Side-chain swaps in an antibody Fv directed at the S4 domain of a tyrosine–tRNA ligase

The site on the S4 RNA-binding domain of Mesomycoplasma hyopneumoniae tyrosine–tRNA ligase poses a mixed chemical problem. Its strands expose nonpolar side chains close to charged ones, so a binder must cover a greasy surface without stranding charges away from water. All structures and binding changes here are computational predictions, unconfirmed by measurement.

Target: FNANQIIDLGIFKSKRELNEFISHKALEINGSKISNIGDITEELKDKSNLFLLRKGKKYFFIIELI

Starting Fv: VH: EVQLVESGGGLVQPGGSLRLSCAASEIISRLQPMRWVRQAPGKGLEWVSDIYTESFTVYADSVKGRFSISRDNSKNTMYLQMSDLRAEDTAVYYCARIIFYPSPYMDVWGQGTTVTVSS VL: DIQMTQSPASLSASVGDRVTISCQASQDIDDALNWYQHKPGRAPKLLIFDASNLHTGVPSRFSGSGSGTHFTLTISSLQPEDIATYYCLQIDSFRVTFGGGTKVEIK

Modelled complex:
Amino acid sequence: FNANQIIDLGIFKSKRELNEFISHKALEINGSKISNIGDITEELKDKSNLFLLRKGKKYFFIIELI
Amino acid sequence: EVQLVESGGGLVQPGGSLRLSCAASEIISRLQPMRWVRQAPGKGLEWVSDIYTESFTVYADSVKGRFSISRDNSKNTMYLQMSDLRAEDTAVYYCARIIFYPSPYMDVWGQGTTVTVSS
Amino acid sequence: DIQMTQSPASLSASVGDRVTISCQASQDIDDALNWYQHKPGRAPKLLIFDASNLHTGVPSRFSGSGSGTHFTLTISSLQPEDIATYYCLQIDSFRVTFGGGTKVEIK
């Protein structure tokens, strides 16, 4: 898993936008706020390839990683 | 058009167990978030539990540790396993589909199944 | 958990009256609040999403306003078919919570 897989989904316009959401604690994975890119890998460790991403307060996505 | 049908309600003694089912009339994506909401006699609506993915489920404090939400995608059915039932769990139980666009809401609800917990 | 206090618990009004229902959140939820209409024997129906947005197919006499901790649902001219119980639902937390409901009746 890497950040480019998230960018390729089109949820964020760029790596810069992704990092801005992370730095403002405005990104959640399975209900947990993400503080750095490495937290995404740890949240998905030993879990299914399906997860809930919350971008800010209003945008919710069910994501399947291949 | 998707329809949801709850089943498995009935009369049960305190401390007993019951499994509710929520069957969809059409194939629902395994990615589809689902919800249980209940209404006790003479009371308002109360959220019970959500399933977003097999590894992300959420429960109200009043049922946490006693109820378990799950789904079987091969049967197009969601379940609520209820254990250690109490009188305050007496209610009509609804299942609902959660849609995220334009914002999270419940667009399809079942008609409900009644659970009565009584001696 | 976020507590939602809804008022009044019930009201009676005449056809044509303006009706206002309030919902108060125990913490700032921005605009993450939906309004549902529930008629006996029917499934609840979404009226308003994100505090102020009218859901498709809902009559324009319904409107919502507010942000932060205080929210209102307004029916500009009450109709007989609006007899129902109305609920706010906060959606800011994954642990969503309903208000206690407001039963609306016609005099």

Numbering is sequential along each chain. At the outset, the heavy chain lies over target Leu50, Leu52, Phe60 and Ile62, and heavy-chain Arg30 pairs with target Glu64. Light-chain carboxylates meet target Arg54, Lys57 and Lys58. Each step modifies the parent, the best design so far.

Step 1. Heavy-chain E54D and S55T replace a glutamate that grazes target Leu50 and a serine that skims Asn30, Ser48 and Leu50. Following these swaps, predicted binding is about the same, and the parent stays. Asp54 hydrogen-bonds to target Ser48 and Thr55 rests against it, but such peripheral contacts probably offer little advantage over water.

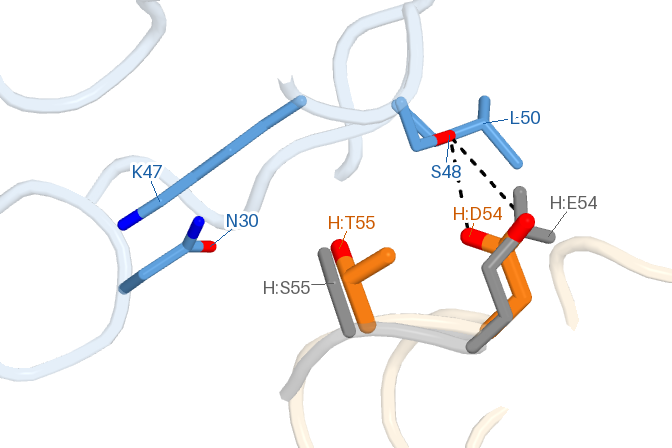
Heavy-chain E54D and S55T near target Asn30, Ser48 and Leu50, with old side chains gray, new ones orange and target residues blue. Here and below, any dashes link polar atoms that lie close in one sampled model; the text follows the consensus of the predictions, so the two can differ.

Step 2. Heavy-chain S55M changes the same serine, and F100I replaces a ring lying on target Leu52, Phe60 and Ile62. Taken together, the swaps appear to disfavor predicted binding and are dropped. Met55 reaches target Ser48, while Ile100 keeps Phe60 and Ile62 but loses Leu52. A shorter, branched side chain may be unable to span the patch.

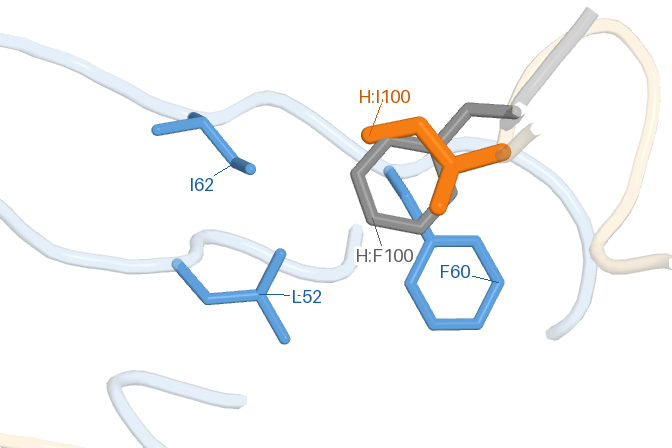
Heavy-chain F100I beside target Leu52, Phe60 and Ile62.

Step 3. Heavy-chain L31I alters a contact with target Leu50 and Ile62, and light-chain D30N alters an aspartate that only brushes Lys57. With both, the modelled complex seems about as tightly bound, so the parent is kept. Isoleucine covers the same nonpolar pair, and asparagine remains marginal, consistent with two conservative changes.

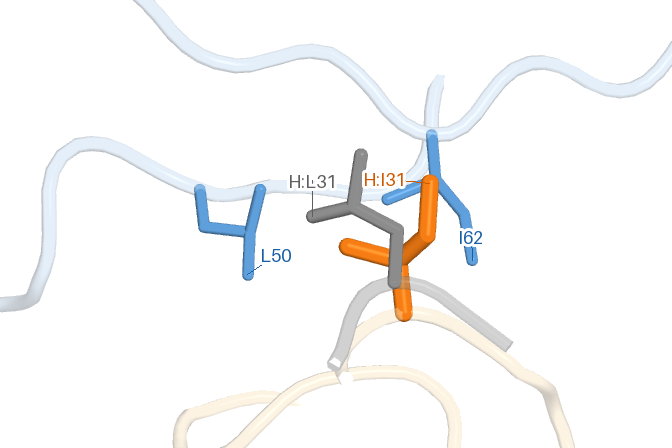
Heavy-chain L31I beside target Leu50 and Ile62.

Step 4. Light-chain D92E lengthens a residue that forms salt bridges with target Arg54 and Lys57 and a backbone hydrogen bond to Arg54. Light-chain F94L replaces a ring touching Gly31, Leu52, Arg54 and Phe60. The prediction is that the pair strengthens binding, and this design becomes the parent. Glu92 keeps the hydrogen bond and the Lys57 bridge, Leu94 touches only Leu52 and Phe60, and heavy-chain Phe56 leaves target Gly31. Leucine may fit more comfortably, but the diminished contacts do not explain the gain.

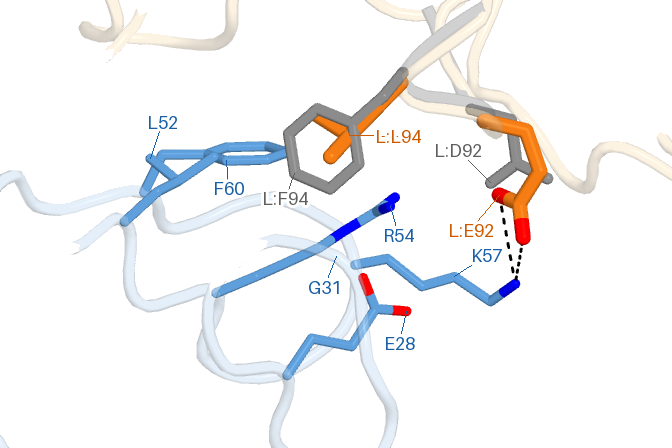
Light-chain D92E and F94L among target Gly31, Leu52, Arg54, Lys57 and Phe60.

Step 5. Heavy-chain Y52F removes the hydroxyl from a ring on target Leu52, and light-chain E92F removes the carboxylate paired with Lys57. Following these swaps, computed binding is essentially unaltered, and the parent stands. Phe52 still covers Leu52, and Phe92 retains the backbone bond to Arg54, suggesting that neither the hydroxyl nor this salt bridge is essential.

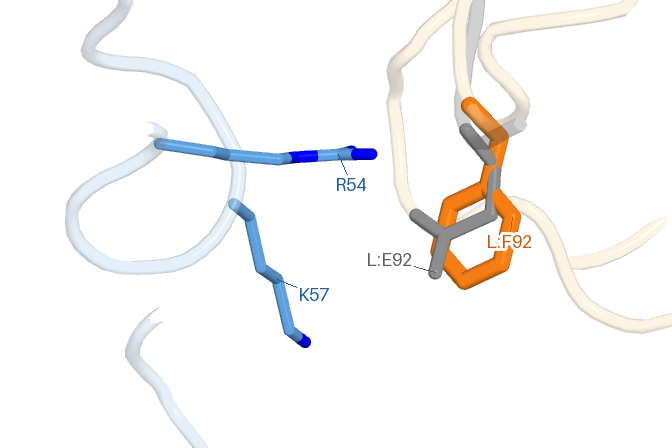
Light-chain E92F beside target Arg54 and Lys57.

Step 6. Heavy-chain L31T and E54Y replace the leucine on target Leu50 and Ile62 and the glutamate at the edge of Leu50. Taken together, they appear binding-neutral in the model and are set aside. Thr31 keeps both contacts, perhaps through its methyl group, and Tyr54 settles against Leu50. Both positions seem permissive, although opposing effects could cancel.

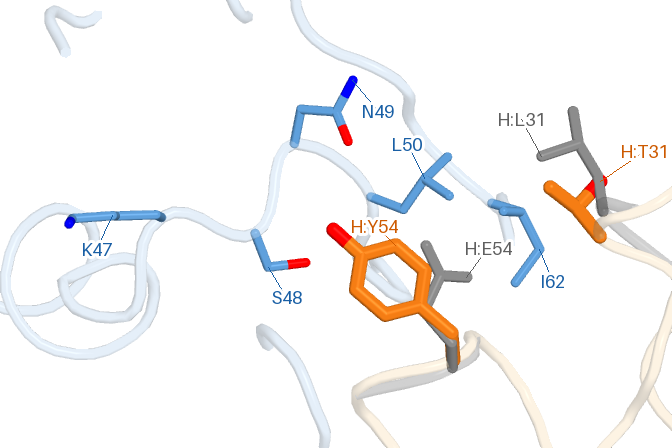
Heavy-chain L31T and E54Y near target Ser48, Leu50 and Ile62.

Step 7. Heavy-chain P104K replaces a proline on target Phe60, and light-chain E92P replaces the glutamate that engages Arg54 and Lys57. With these swaps, the modelled complex seems more tightly bound and becomes the parent. Lys104 still contacts Phe60, presumably through its methylenes. Pro92 keeps the backbone bond to Arg54 and lies against Lys57, which gains a salt bridge and a backbone hydrogen bond with light-chain Asp28. Heavy-chain Phe100 adds target Phe61. Three contacts lapse: heavy-chain Leu31 with Ile62, heavy-chain Thr53 with Phe51, and light-chain Leu94 with Phe60. Proline may stiffen its loop in a shape suited to Lys57, though neither swap is isolated.

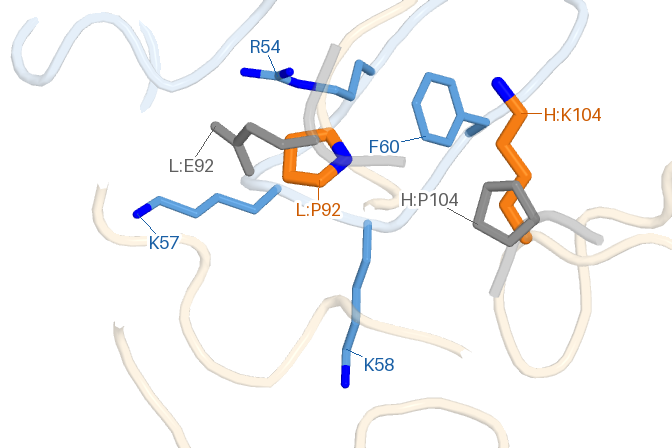
Light-chain E92P and heavy-chain P104K near target Arg54, Lys57, Lys58 and Phe60.

Step 8. Heavy-chain S55G removes a side chain that grazes target Ser48, and F56R replaces a ring on Asn30 and Leu52. The expectation is that the pair greatly weakens binding, so it is discarded. Gly55 makes no lasting contact, and Arg56 hydrogen-bonds to the Asn30 backbone but abandons Leu52. Light-chain Leu94 also loses Leu52, amid other shifts. Uncovering this leucine is a plausible cost, as is a floppier loop.

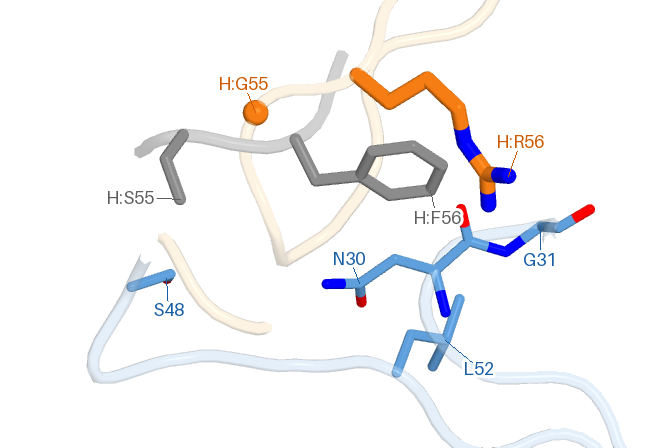
Heavy-chain S55G and F56R near target Asn30, Gly31, Ser48 and Leu52.

Step 9. Heavy-chain S55L enlarges the serine beside target Ser48, and light-chain D28E extends the aspartate bonded to Lys57. Following these swaps, predicted binding is little changed, and the parent remains. Leu55 leans on Ser48. Glu28 keeps the backbone bond, but both it and light-chain Asp30 lack the parent's salt bridges to Lys57. Those bridges may be individually modest, or offset by heavy-chain Leu31 regaining target Ile62.

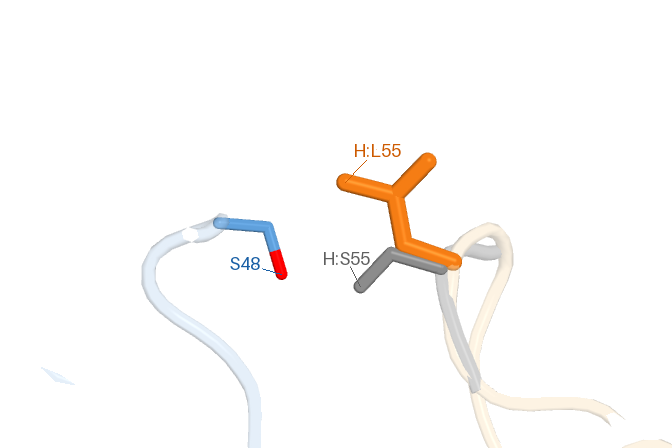
Heavy-chain S55L beside target Ser48.

Step 10. Heavy-chain L31I changes a leucine now touching only target Leu50, and light-chain P92T replaces the proline against Arg54 and Lys57. Taken together, they appear to disfavor computed binding and are not kept. Ile31 adds Ile62. Thr92 retains the Arg54 bond but leaves Lys57, as does light-chain Asp28, and light-chain Ala32 loses Lys58. Since L31I was tolerated in step 3, the loss of proline is the likelier cause.

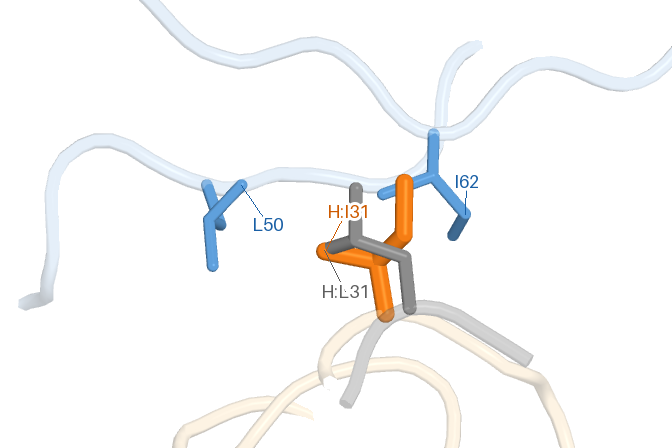
Heavy-chain L31I beside target Leu50 and Ile62.

Step 11. Light-chain D28K reverses a charge paired with target Lys57, and I29Y enlarges a residue that scarcely reaches it. With both, the modelled complex seems far more loosely bound, and the parent is retained. Neither new residue holds a contact, and light-chain Pro92 loses Lys57. Like charges probably repel, and the bulky tyrosine may also distort the loop.

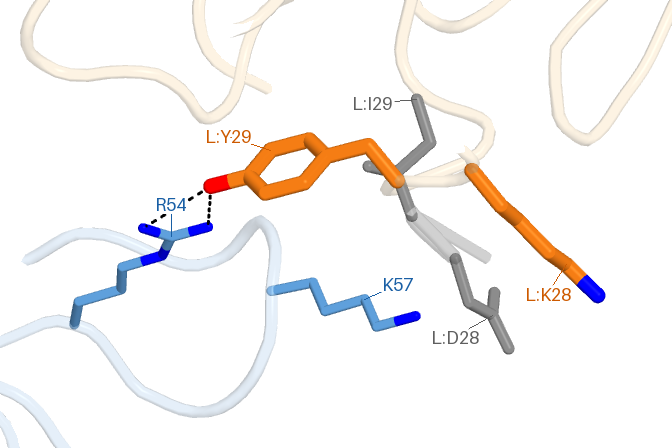
Light-chain D28K and I29Y near target Arg54 and Lys57.

Step 12. Heavy-chain Y52F and S55V revisit the ring on target Leu52 and the serine near Ser48. The prediction is that they leave binding roughly unchanged, and the parent stays. Phe52 preserves its contact and Val55 touches Ser48, again suggesting a dispensable hydroxyl and a tolerant rim.

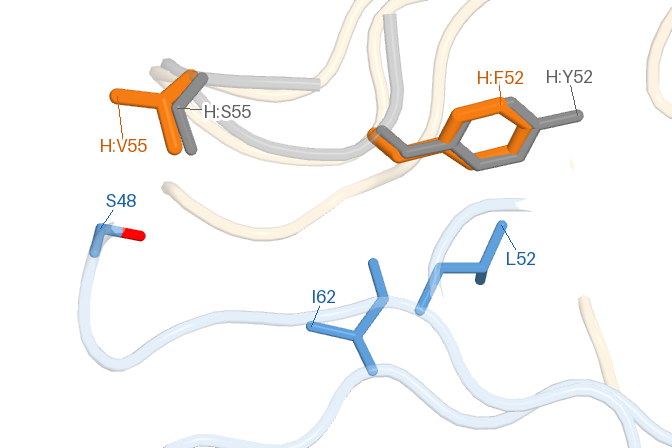
Heavy-chain Y52F and S55V near target Ser48, Leu52 and Ile62.

Step 13. Heavy-chain Y52K and light-chain L94Y replace two residues resting on target Leu52. Following these swaps, predicted binding is sharply reduced, and both are dropped. Lys52 still touches Leu52, while Tyr94 contacts target Gly31, Leu52 and Phe60 and hydrogen-bonds to target Glu28. Heavy-chain Phe100 loses Phe61. The added contacts do not account for the result, which may reflect a charge placed on a nonpolar surface or crowding by the tyrosine.

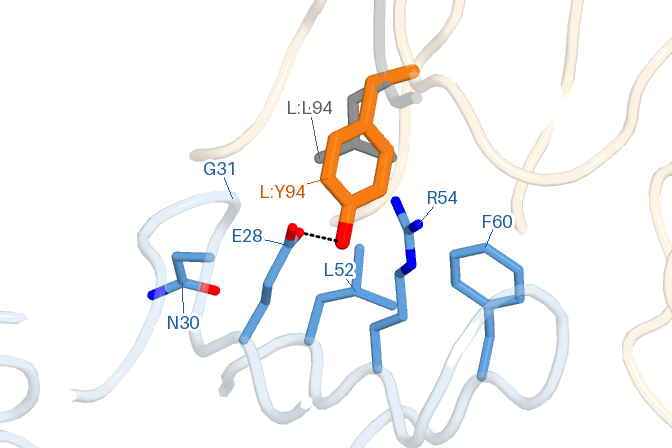
Light-chain L94Y among target Glu28, Gly31, Leu52 and Phe60.

Step 14. Heavy-chain Y52I replaces the ring on target Leu52, and light-chain D31Y removes a salt bridge to Lys58. Taken together, they appear to disfavor modelled binding, so the parent stands. Ile52 keeps Leu52, but Tyr31 finds no steady partner, and light-chain Asp28 and Asp30 lose their bridges to Lys57. Poorer charge pairing across both lysines is a likely cause, though the missing ring may contribute.

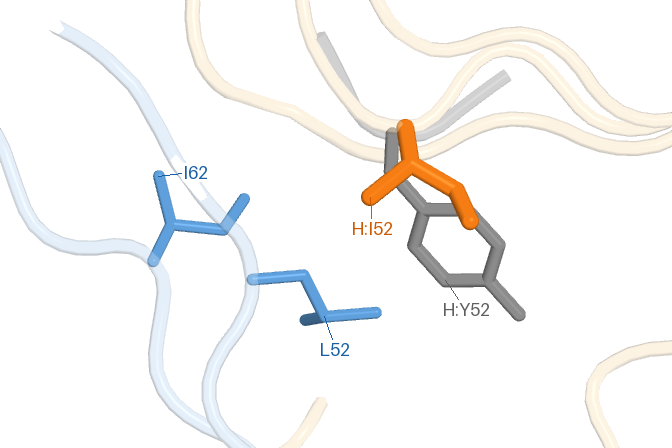
Heavy-chain Y52I beside target Leu52 and Ile62.

Step 15. Heavy-chain F100Y adds a hydroxyl to the ring spanning target Leu52, Phe60, Phe61 and Ile62, and K104G removes a side chain on Phe60. With these swaps, the computed complex seems much more loosely bound, and the parent is kept. Tyr100 loses Leu52, as isoleucine did in step 2, and Gly104 leaves Phe60 and merely grazes Lys58. Although heavy-chain Tyr52 gains Phe60 and Ile62, a poorly accommodated hydroxyl and a more flexible loop could both be costly.

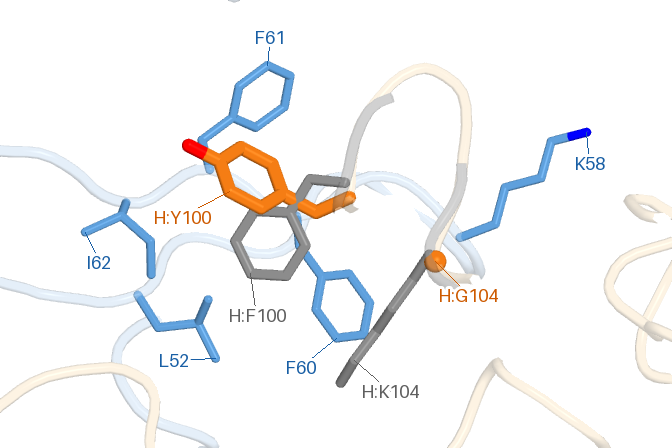
Heavy-chain F100Y and K104G near target Leu52, Lys58, Phe60, Phe61 and Ile62.

The best design is that of step 7, which differs from the start by heavy-chain P104K and light-chain D92P and F94L. It is predicted to bind far better than the starting Fv, with a confidently modelled interface.

Final Fv: VH: EVQLVESGGGLVQPGGSLRLSCAASEIISRLQPMRWVRQAPGKGLEWVSDIYTESFTVYADSVKGRFSISRDNSKNTMYLQMSDLRAEDTAVYYCARIIFYPSKYMDVWGQGTTVTVSS VL: DIQMTQSPASLSASVGDRVTISCQASQDIDDALNWYQHKPGRAPKLLIFDASNLHTGVPSRFSGSGSGTHFTLTISSLQPEDIATYYCLQIPSLRVTFGGGTKVEIK

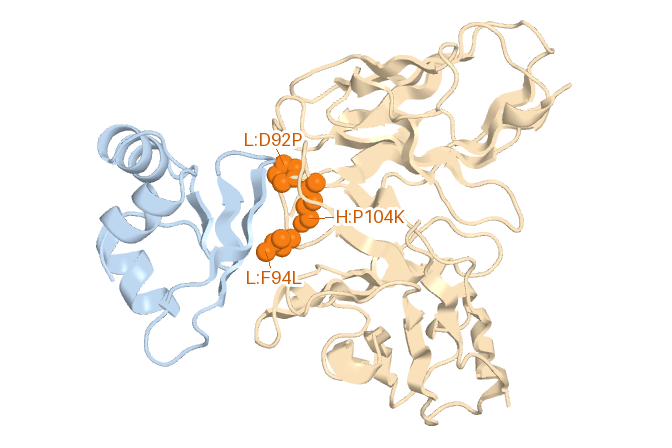
The final complex, with the target pale blue, the binder pale orange and side chains that differ from the start as orange spheres.

Because the swaps come in pairs, individual preferences remain inferences. Over target Leu52, Phe60 and Ile62, the predictions favor nonpolar cover: phenylalanine at heavy-chain 100 and 56, tyrosine or phenylalanine at heavy-chain 52, leucine at light-chain 94, and a side chain that reaches Phe60 from heavy-chain 104. Around target Lys57 and Lys58, they favor acidic residues, with light-chain Asp28, Asp30, Asp31 and Asp50 forming the salt bridges. Light-chain 92 bonds to Arg54 through its backbone in every variant, and the best design has proline there. Heavy-chain Arg30 pairs with target Glu64 but is never varied, while heavy-chain 31, 54 and 55 accept several side chains without evident gain. The predictions argue against positive charge on the Leu52 patch or facing Lys57, against losing the acid opposite Lys58, and, more tentatively, against glycine in place of heavy-chain Ser55 or Lys104.